# Substitutions in a minibinder against a Myxococcaceae inclusion body protein

The binder covers a surface built mainly from β-strands on its target, an inclusion body protein from Myxococcaceae. One strand offers its backbone for hydrogen bonding, with nonpolar, polar and charged side chains nearby.

Target sequence: MAQDDGFIDVLTVVDVDKVLKEYGANGSADEPGVAIADCVYMLVRKDDAVGMEAISELTVAAKTSDTLRWRMASLTLNTSYSAVLYKMRVSGNAQCISPPQPLVSHIKVPVPEVAGGQVDGYNTQPYVDFFFQSTALQPTAALTDQKVTYQLYVQVTDNLGNKVGTYSWDPYITITT

Starting binder, 78 residues: MEVEAENEDFYAVATSYFDDEKDQDVAEIDIYDKDGNEYQDIEMVNVDVYKLEFVGDDFYVYVYNYDSDQVMPLRIPL

Computed backbone of the complex, before any changes:
Amino acid sequence: MAQDDGFIDVLTVVDVDKVLKEYGANGSADEPGVAIADCVYMLVRKDDAVGMEAISELTVAAKTSDTLRWRMASLTLNTSYSAVLYKMRVSGNAQCISPPQPLVSHIKVPVPEVAGGQVDGYNTQPYVDFFFQSTALQPTAALTDQKVTYQLYVQVTDNLGNKVGTYSWDPYITITT
Amino acid sequence: MEVEAENEDFYAVATSYFDDEKDQDVAEIDIYDKDGNEYQDIEMVNVDVYKLEFVGDDFYVYVYNYDSDQVMPLRIPL
Repeated sequence: MAQDDGFIDVLTVVDVDKVLKEYGANGSADEPGVAIADCVYMLVRKDDAVGMEAISELTVAAKTSDTLRWRMASLTLNTSYSAVLYKMRVSGNAQCISPPQPLVSHIKVPVPEVAGGQVDGYNTQPYVDFFFQSTALQPTAALTDQKVTYQLYVQVTDNLGNKVGTYSWDPYITITT
Repeated sequence: MEVEAENEDFYAVATSYFDDEKDQDVAEIDIYDKDGNEYQDIEMVNVDVYKLEFVGDDFYVYVYNYDSDQVMPLRIPL
């Protein structure tokens, strides 16, 4: 039986170039954007995915008491355009997870040093780890798996911090008994 | 409001207050290692952190969220 630390980290990668090409720039951060399912890769550990991996409508398998964390980035890790998860909404079986809470965490991470064309050491640099967190809950006497539906909302910005558009899509969580 | 907790490896303190400039409630959690160095800090908005707790190696932050009117524990890996 595999060891389980009770954390499910969901990394969402947004192909922003494709978003802008297919759906255009939407300049209003106050209004949810259009669905961009074909531009999004949702990644989890393979054992935490139900069915297809790296798709926009990923189904995550969670057990009661598991902690889910959602992080988001563009394909360039926000170095060209940024993809910022700014809002989550839970539309189905919302009682099966705690309300997602945004956290801004300041940590230090190693950054490679390069000399002579190769990695020649590391130093630590400040890093802002931003994510939404929720806990999987067992509603009442759960006799069967429960499927949670929710929405992820992304704000795309350029490297100067200008808002380019807002977009969304609807993935899933299965809470197993 | 200020709450704290510690175990053999970490000391954590959370401060919750209303930020007049942002016109919203904020909470800041500062986590130090046993040598007193800052290990991590966490910021949240629209919550009141009313309890911190270590249960073995697990660290829990208990929040009241002003929008949802709900209490929830957040498990934070250290």

All structures and changes in binding described here are computed predictions, not experimental observations.

Binder residues 40 to 44 run alongside that strand, making backbone hydrogen bonds with the target's Val104 and His106, while the binder's Ile42 and Met44 rest against target Leu103. The binder's Arg75 and Pro77 meet a second patch around target Phe7. Below, residues belong to the binder unless assigned to the target.

## I76E and P77M

I76E with P77M probably leaves the binder holding the target less tightly than the starting design does, according to the model. Pro77 lies against the target's Phe7 and Arg69, whereas Met77 finds no lasting contact and Glu76 only grazes them. Uncovering this patch may explain the loss.

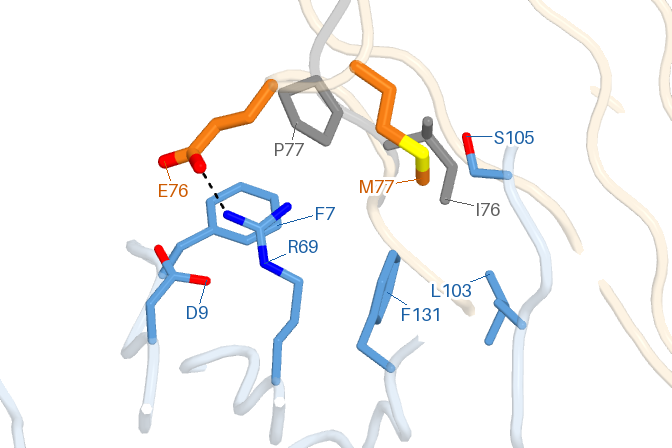
I76E and P77M near target Phe7 and Arg69, with the old binder laid onto the new pose, old side chains gray, new ones orange and target residues blue. Dashes in these pictures mark polar contacts in a single prediction; the discussion ignores those that don't recur across predictions.

## V26A and D41R

With V26A and D41R in place, the binder is predicted to outbind the starting design. Arg41 keeps the backbone pairing with target His106 and adds another hydrogen bond to it, and Glu43 gains one too. Position 26 makes no stable contact, so these bonds are the likelier explanation. Both substitutions pass into the current lead.

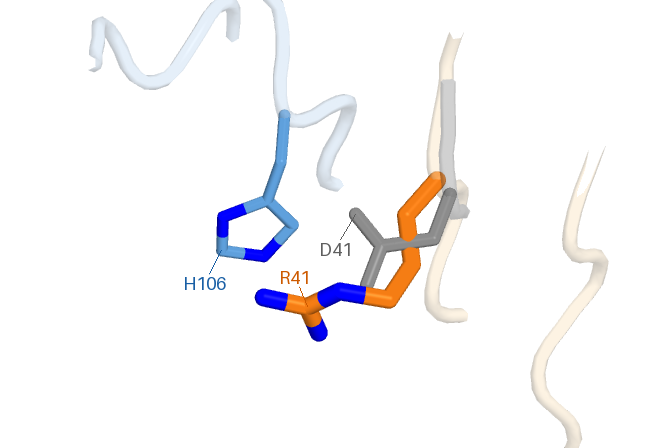
D41R beside target His106.

## V47I and L78I

Versus the current lead, the design with V47I and L78I is expected to bind worse. Residue 47 still only brushes target Gln101, and residue 78 stays out of steady contact. Gln70 and Met72, however, lose their hold on target Pro99, suggesting an indirect effect.

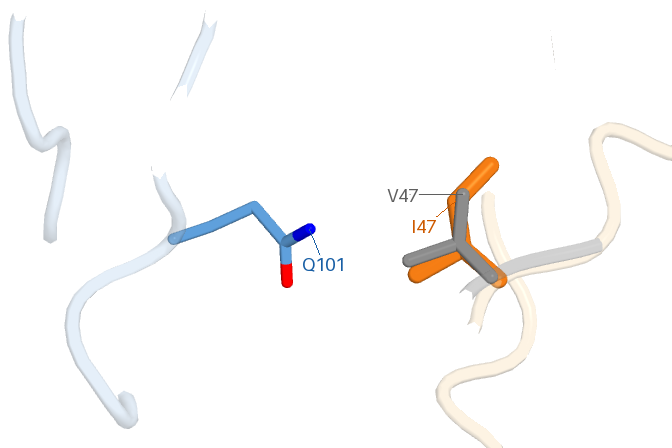
V47I beside target Gln101.

## M44Q and L78F

From what the model says, M44Q with L78F likely diminishes binding greatly. The binder cannot be placed reliably, so there are no new contacts to inspect. A polar amide may be a poor replacement for methionine against target Leu103, though Phe78 could also contribute.

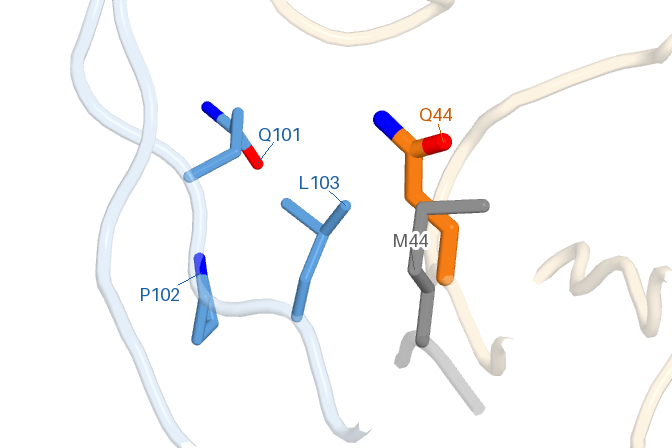
M44Q near target Gln101, Pro102 and Leu103.

## V45N and I76H

V45N and I76H probably leave the modelled binder gripping much less tightly. Residue 45 loses its backbone hydrogen bond to target Gln101, and His76 gives up isoleucine's faint contacts. Ile42, Gln70 and Arg75 each lose a contact as well, so the disturbance seems to spread across the interface.

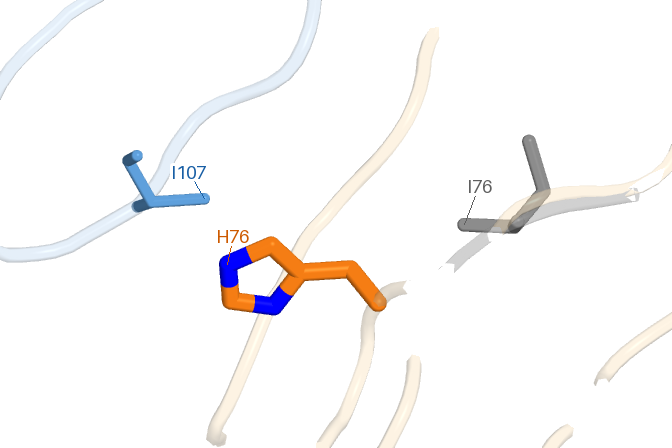
I76H, with target Ile107 drawn and the old binder laid onto the new pose.

## Q40D and R41H

With Q40D and R41H in place, the binder appears in the model to underperform the current lead. Asp40 preserves glutamine's contacts with the target's Ser105 and Ile107. His41 keeps the backbone pairing with target His106 but lacks arginine's extra hydrogen bond, which may be part of the cost.

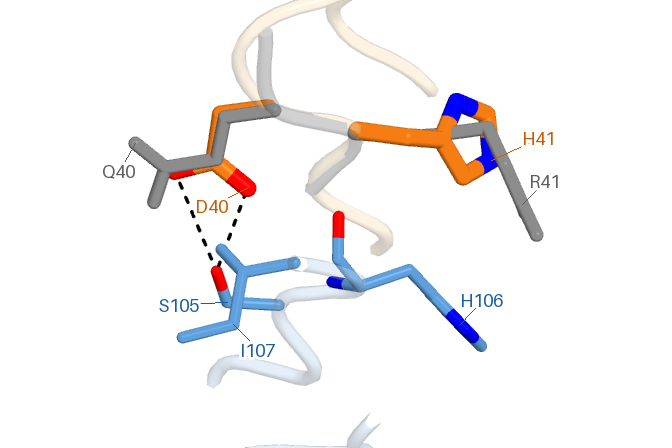
Q40D and R41H along target Ser105, His106 and Ile107.

## Q40Y and R75M

Versus the current lead, Q40Y with R75M gives far worse predicted binding. Tyr40 lies along the target strand without glutamine's hydrogen bond to target Ser105. Met75 still covers target Phe7 but cannot reproduce arginine's bonds to the backbone of target Asp5 and Gly6. Packing apparently fails to repay these combined polar losses.

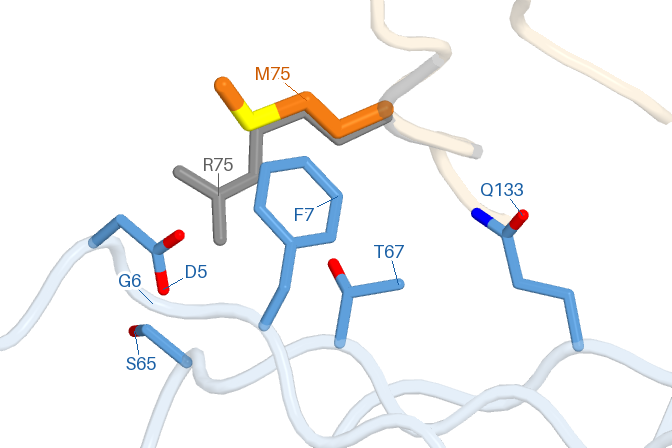
R75M near target Asp5, Gly6, Phe7 and Gln133.

## E43V and L78Q

From what the model says, E43V with L78Q likely has little effect on binding. Val43 keeps the backbone bond to target Val104 but loses target His106, and Gln78 makes no lasting contact. The binder shifts, leaving target Pro99 while Met72 and Pro73 engage target Gln133. Gains and losses may cancel, and the current lead is retained.

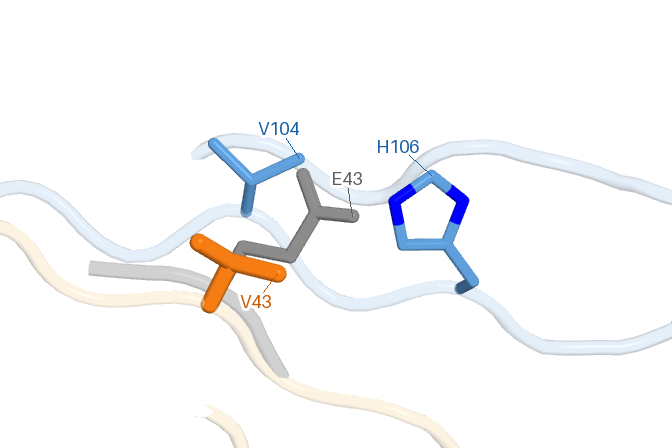
E43V beside target Val104 and His106.

## M44D and L74P

M44D and L74P are predicted to leave the binder far less tightly bound. Asp44 gains a hydrogen bond to target Gln101 but puts a charge against nonpolar target Leu103. Pro74 retains only a glancing contact with target Gln133 and, lacking a backbone NH, may distort its own strand. Either could outweigh the new bond.

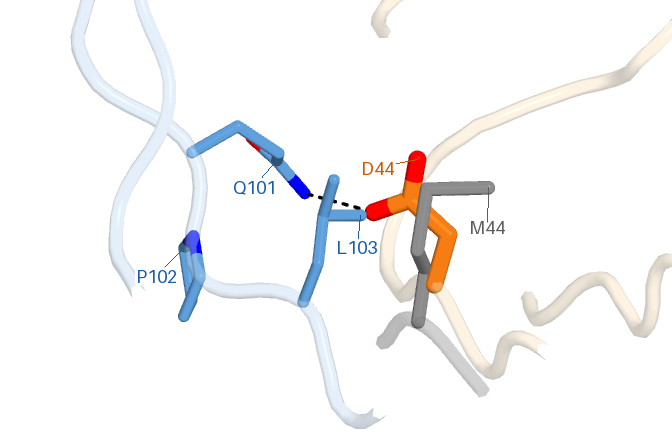
M44D near target Gln101, Pro102 and Leu103.

## D58K and N65S

With D58K and N65S in place, the binder is expected to outbind the current lead. Ser65 gives up asparagine's hydrogen bond to target Gln101, while Met44 and Met72 settle against that residue, perhaps because serine leaves more room. Lys58 has no stable contact but makes this acidic binder less negative. Their contributions cannot be separated, and both are carried forward.

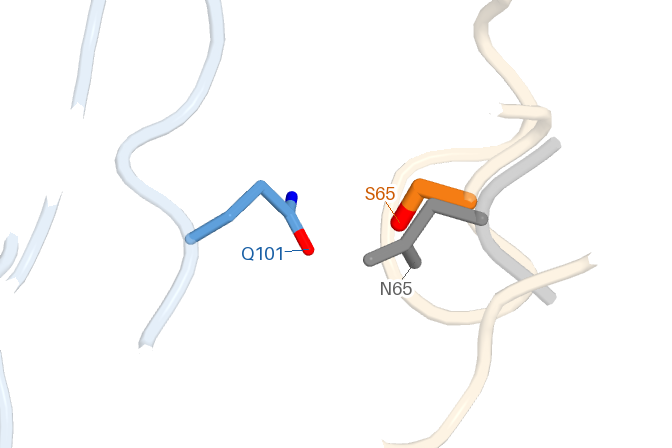
N65S beside target Gln101.

## R75H and P77R

Versus the current lead, the design with R75H and P77R binds better in the model. His75 loses the bond to the backbone of target Asp5 but keeps contact with target Phe7 and Gln133. Arg77 preserves proline's packing and adds salt bridges to target Asp5 and Asp9, which plausibly outweigh repulsion from target Arg45 and Arg69. This design becomes the current lead.

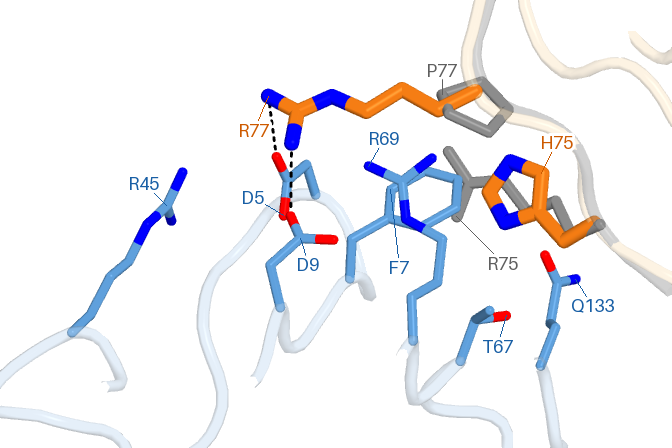
R75H and P77R among target Asp5, Phe7, Asp9, Arg45, Arg69 and Gln133.

## I42H and M44E

From what the model says, I42H with M44E likely weakens binding sharply. His42 loses isoleucine's contact with target Leu103, Glu44 sets a carboxylate against that leucine, and Gln40 loses its hydrogen bond to target Ser105. The leucine seems to need nonpolar partners.

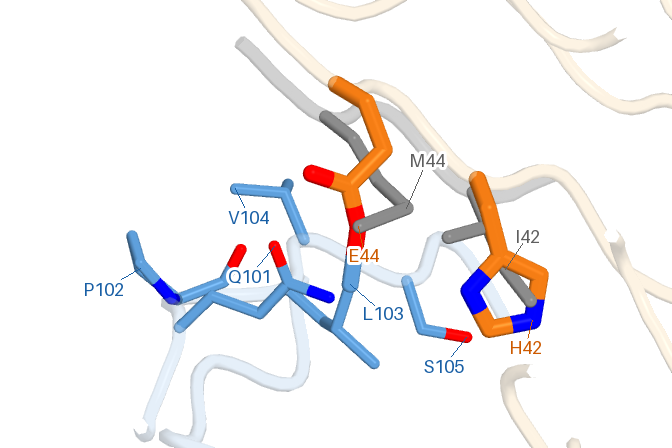
I42H and M44E along target Gln101 to Ser105.

## R41K and S68A

R41K and S68A probably leave the modelled binder holding about as tightly as before. Lys41 meets target His106 just as Arg41 does in the current lead, through backbone pairing and packing, and Ala68 rests on target Pro99 as serine does. Neither substitution is adopted.

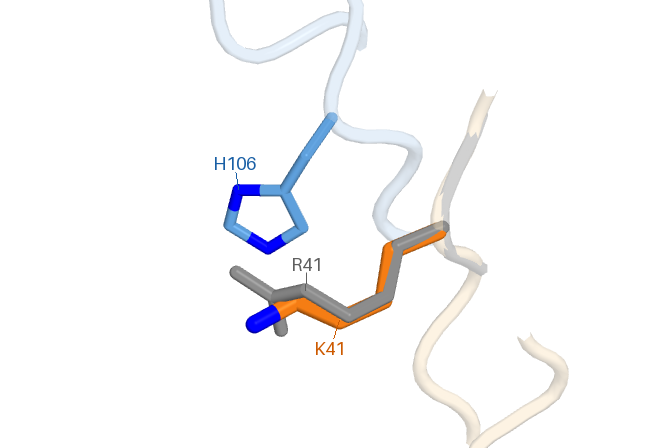
R41K beside target His106.

## R41K and I76Y

With R41K and I76Y in place, the binder is predicted to fall far short of the current lead. No trustworthy bound arrangement emerges. Since Lys41 is tolerated in the preceding design, suspicion falls on Tyr76. Ile76 hardly reaches the target, so the bulkier ring may instead upset the binder's own packing.

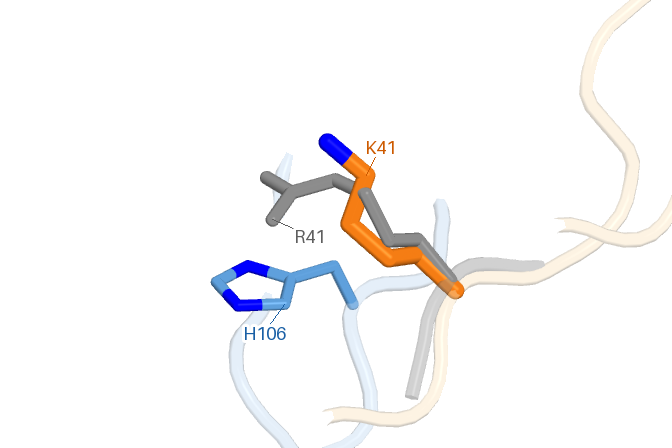
R41K beside target His106, with the variant laid onto the earlier design's pose.

## M44L and V47W

Versus the current lead, M44L with V47W gives much worse computed binding. Leu44 still meets target Leu103, and Trp47 gains packing and a hydrogen bond at target Gln101. Yet Ile42 leaves target Leu103, and Ser68 and Gln70 leave target Pro99. The large indole or the branched leucine may pry these neighbors away.

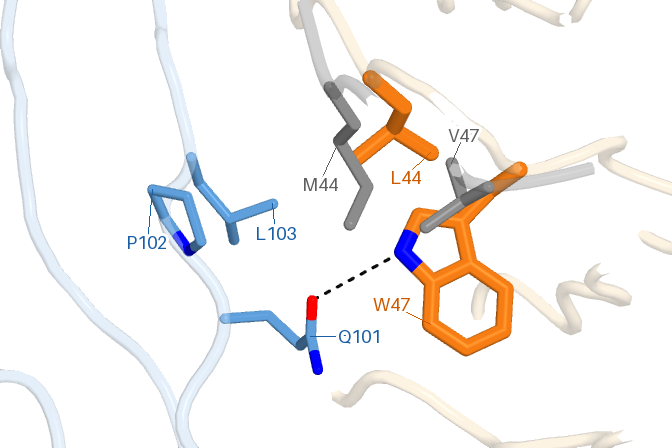
M44L and V47W near target Gln101, Pro102 and Leu103.

## I42M and E43L

From what the model says, I42M with E43L likely diminishes binding. Met42 touches target Ser105 but no longer target Leu103, and Leu43 loses glutamate's contacts with target His106. Losing those histidine contacts is tolerated in the E43V design, which tentatively points to position 42.

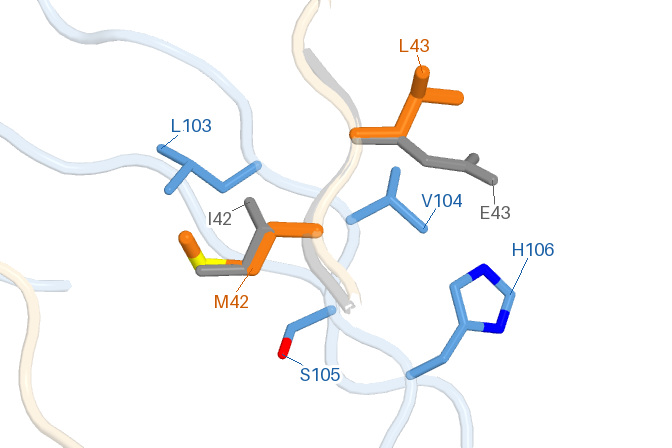
I42M and E43L along target Leu103 to His106.

## R41L and M72S

R41L and M72S probably loosen the binder's predicted hold. Leu41 keeps both contacts with target His106, whereas the short Ser72 loses methionine's packing on target Pro99 and Gln101, the more evident explanation. The current lead stays.

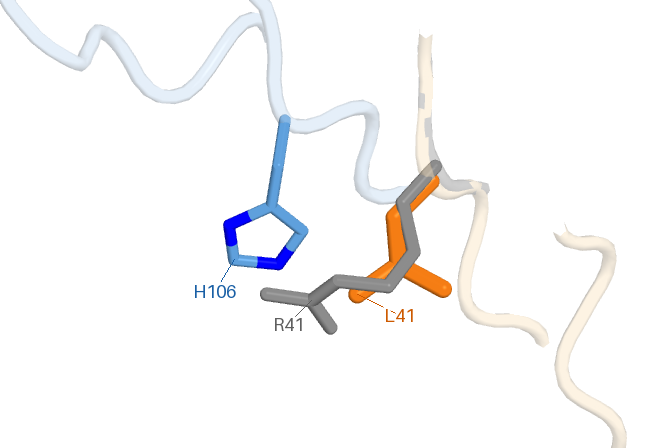
R41L beside target His106.

## The final design and what the target favors

The best design combines V26A, D41R, D58K, N65S, R75H and P77R. It is predicted to bind far better than the starting design, with a confidently modelled interface.

Final sequence: MEVEAENEDFYAVATSYFDDEKDQDAAEIDIYDKDGNEYQRIEMVNVDVYKLEFVGDKFYVYVYSYDSDQVMPLHIRL

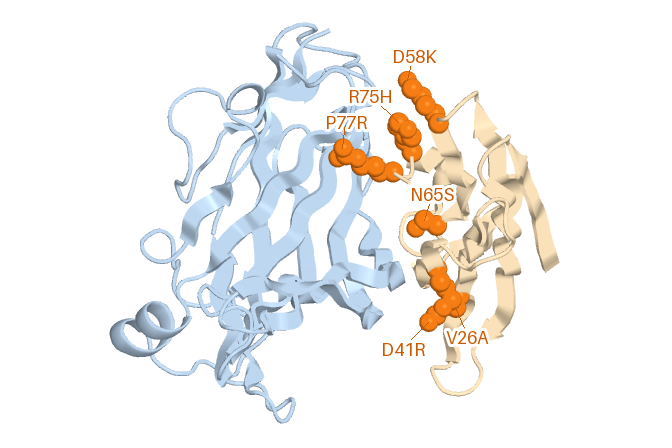
The final complex, with the target pale blue, the binder pale orange and side chains that differ from the start as orange spheres.

The predictions favor a binder strand paired through positions 41 and 43 to the target's His106 and Val104. These backbone bonds survive several side-chain changes, with arginine or lysine suitable at 41 and glutamate or valine at 43. Alongside them, the favored designs keep a hydrogen-bonding Gln40 at target Ser105, nonpolar Ile42 and Met44 over target Leu103, and a long nonpolar Met72 at target Pro99 and Gln101, with a small serine at 65. At the second patch, they pair His75 with Arg77 to cover target Phe7 and reach target Asp5 and Asp9.

The predictions disfavor polar or charged residues at 42 and 44, added bulk at 47, proline at 74 and replacement of Ile76. Even nonpolar exchanges at 42 and 44 occur only in poorer designs. Because every substitution is tested with a partner, these preferences for single positions remain inferences.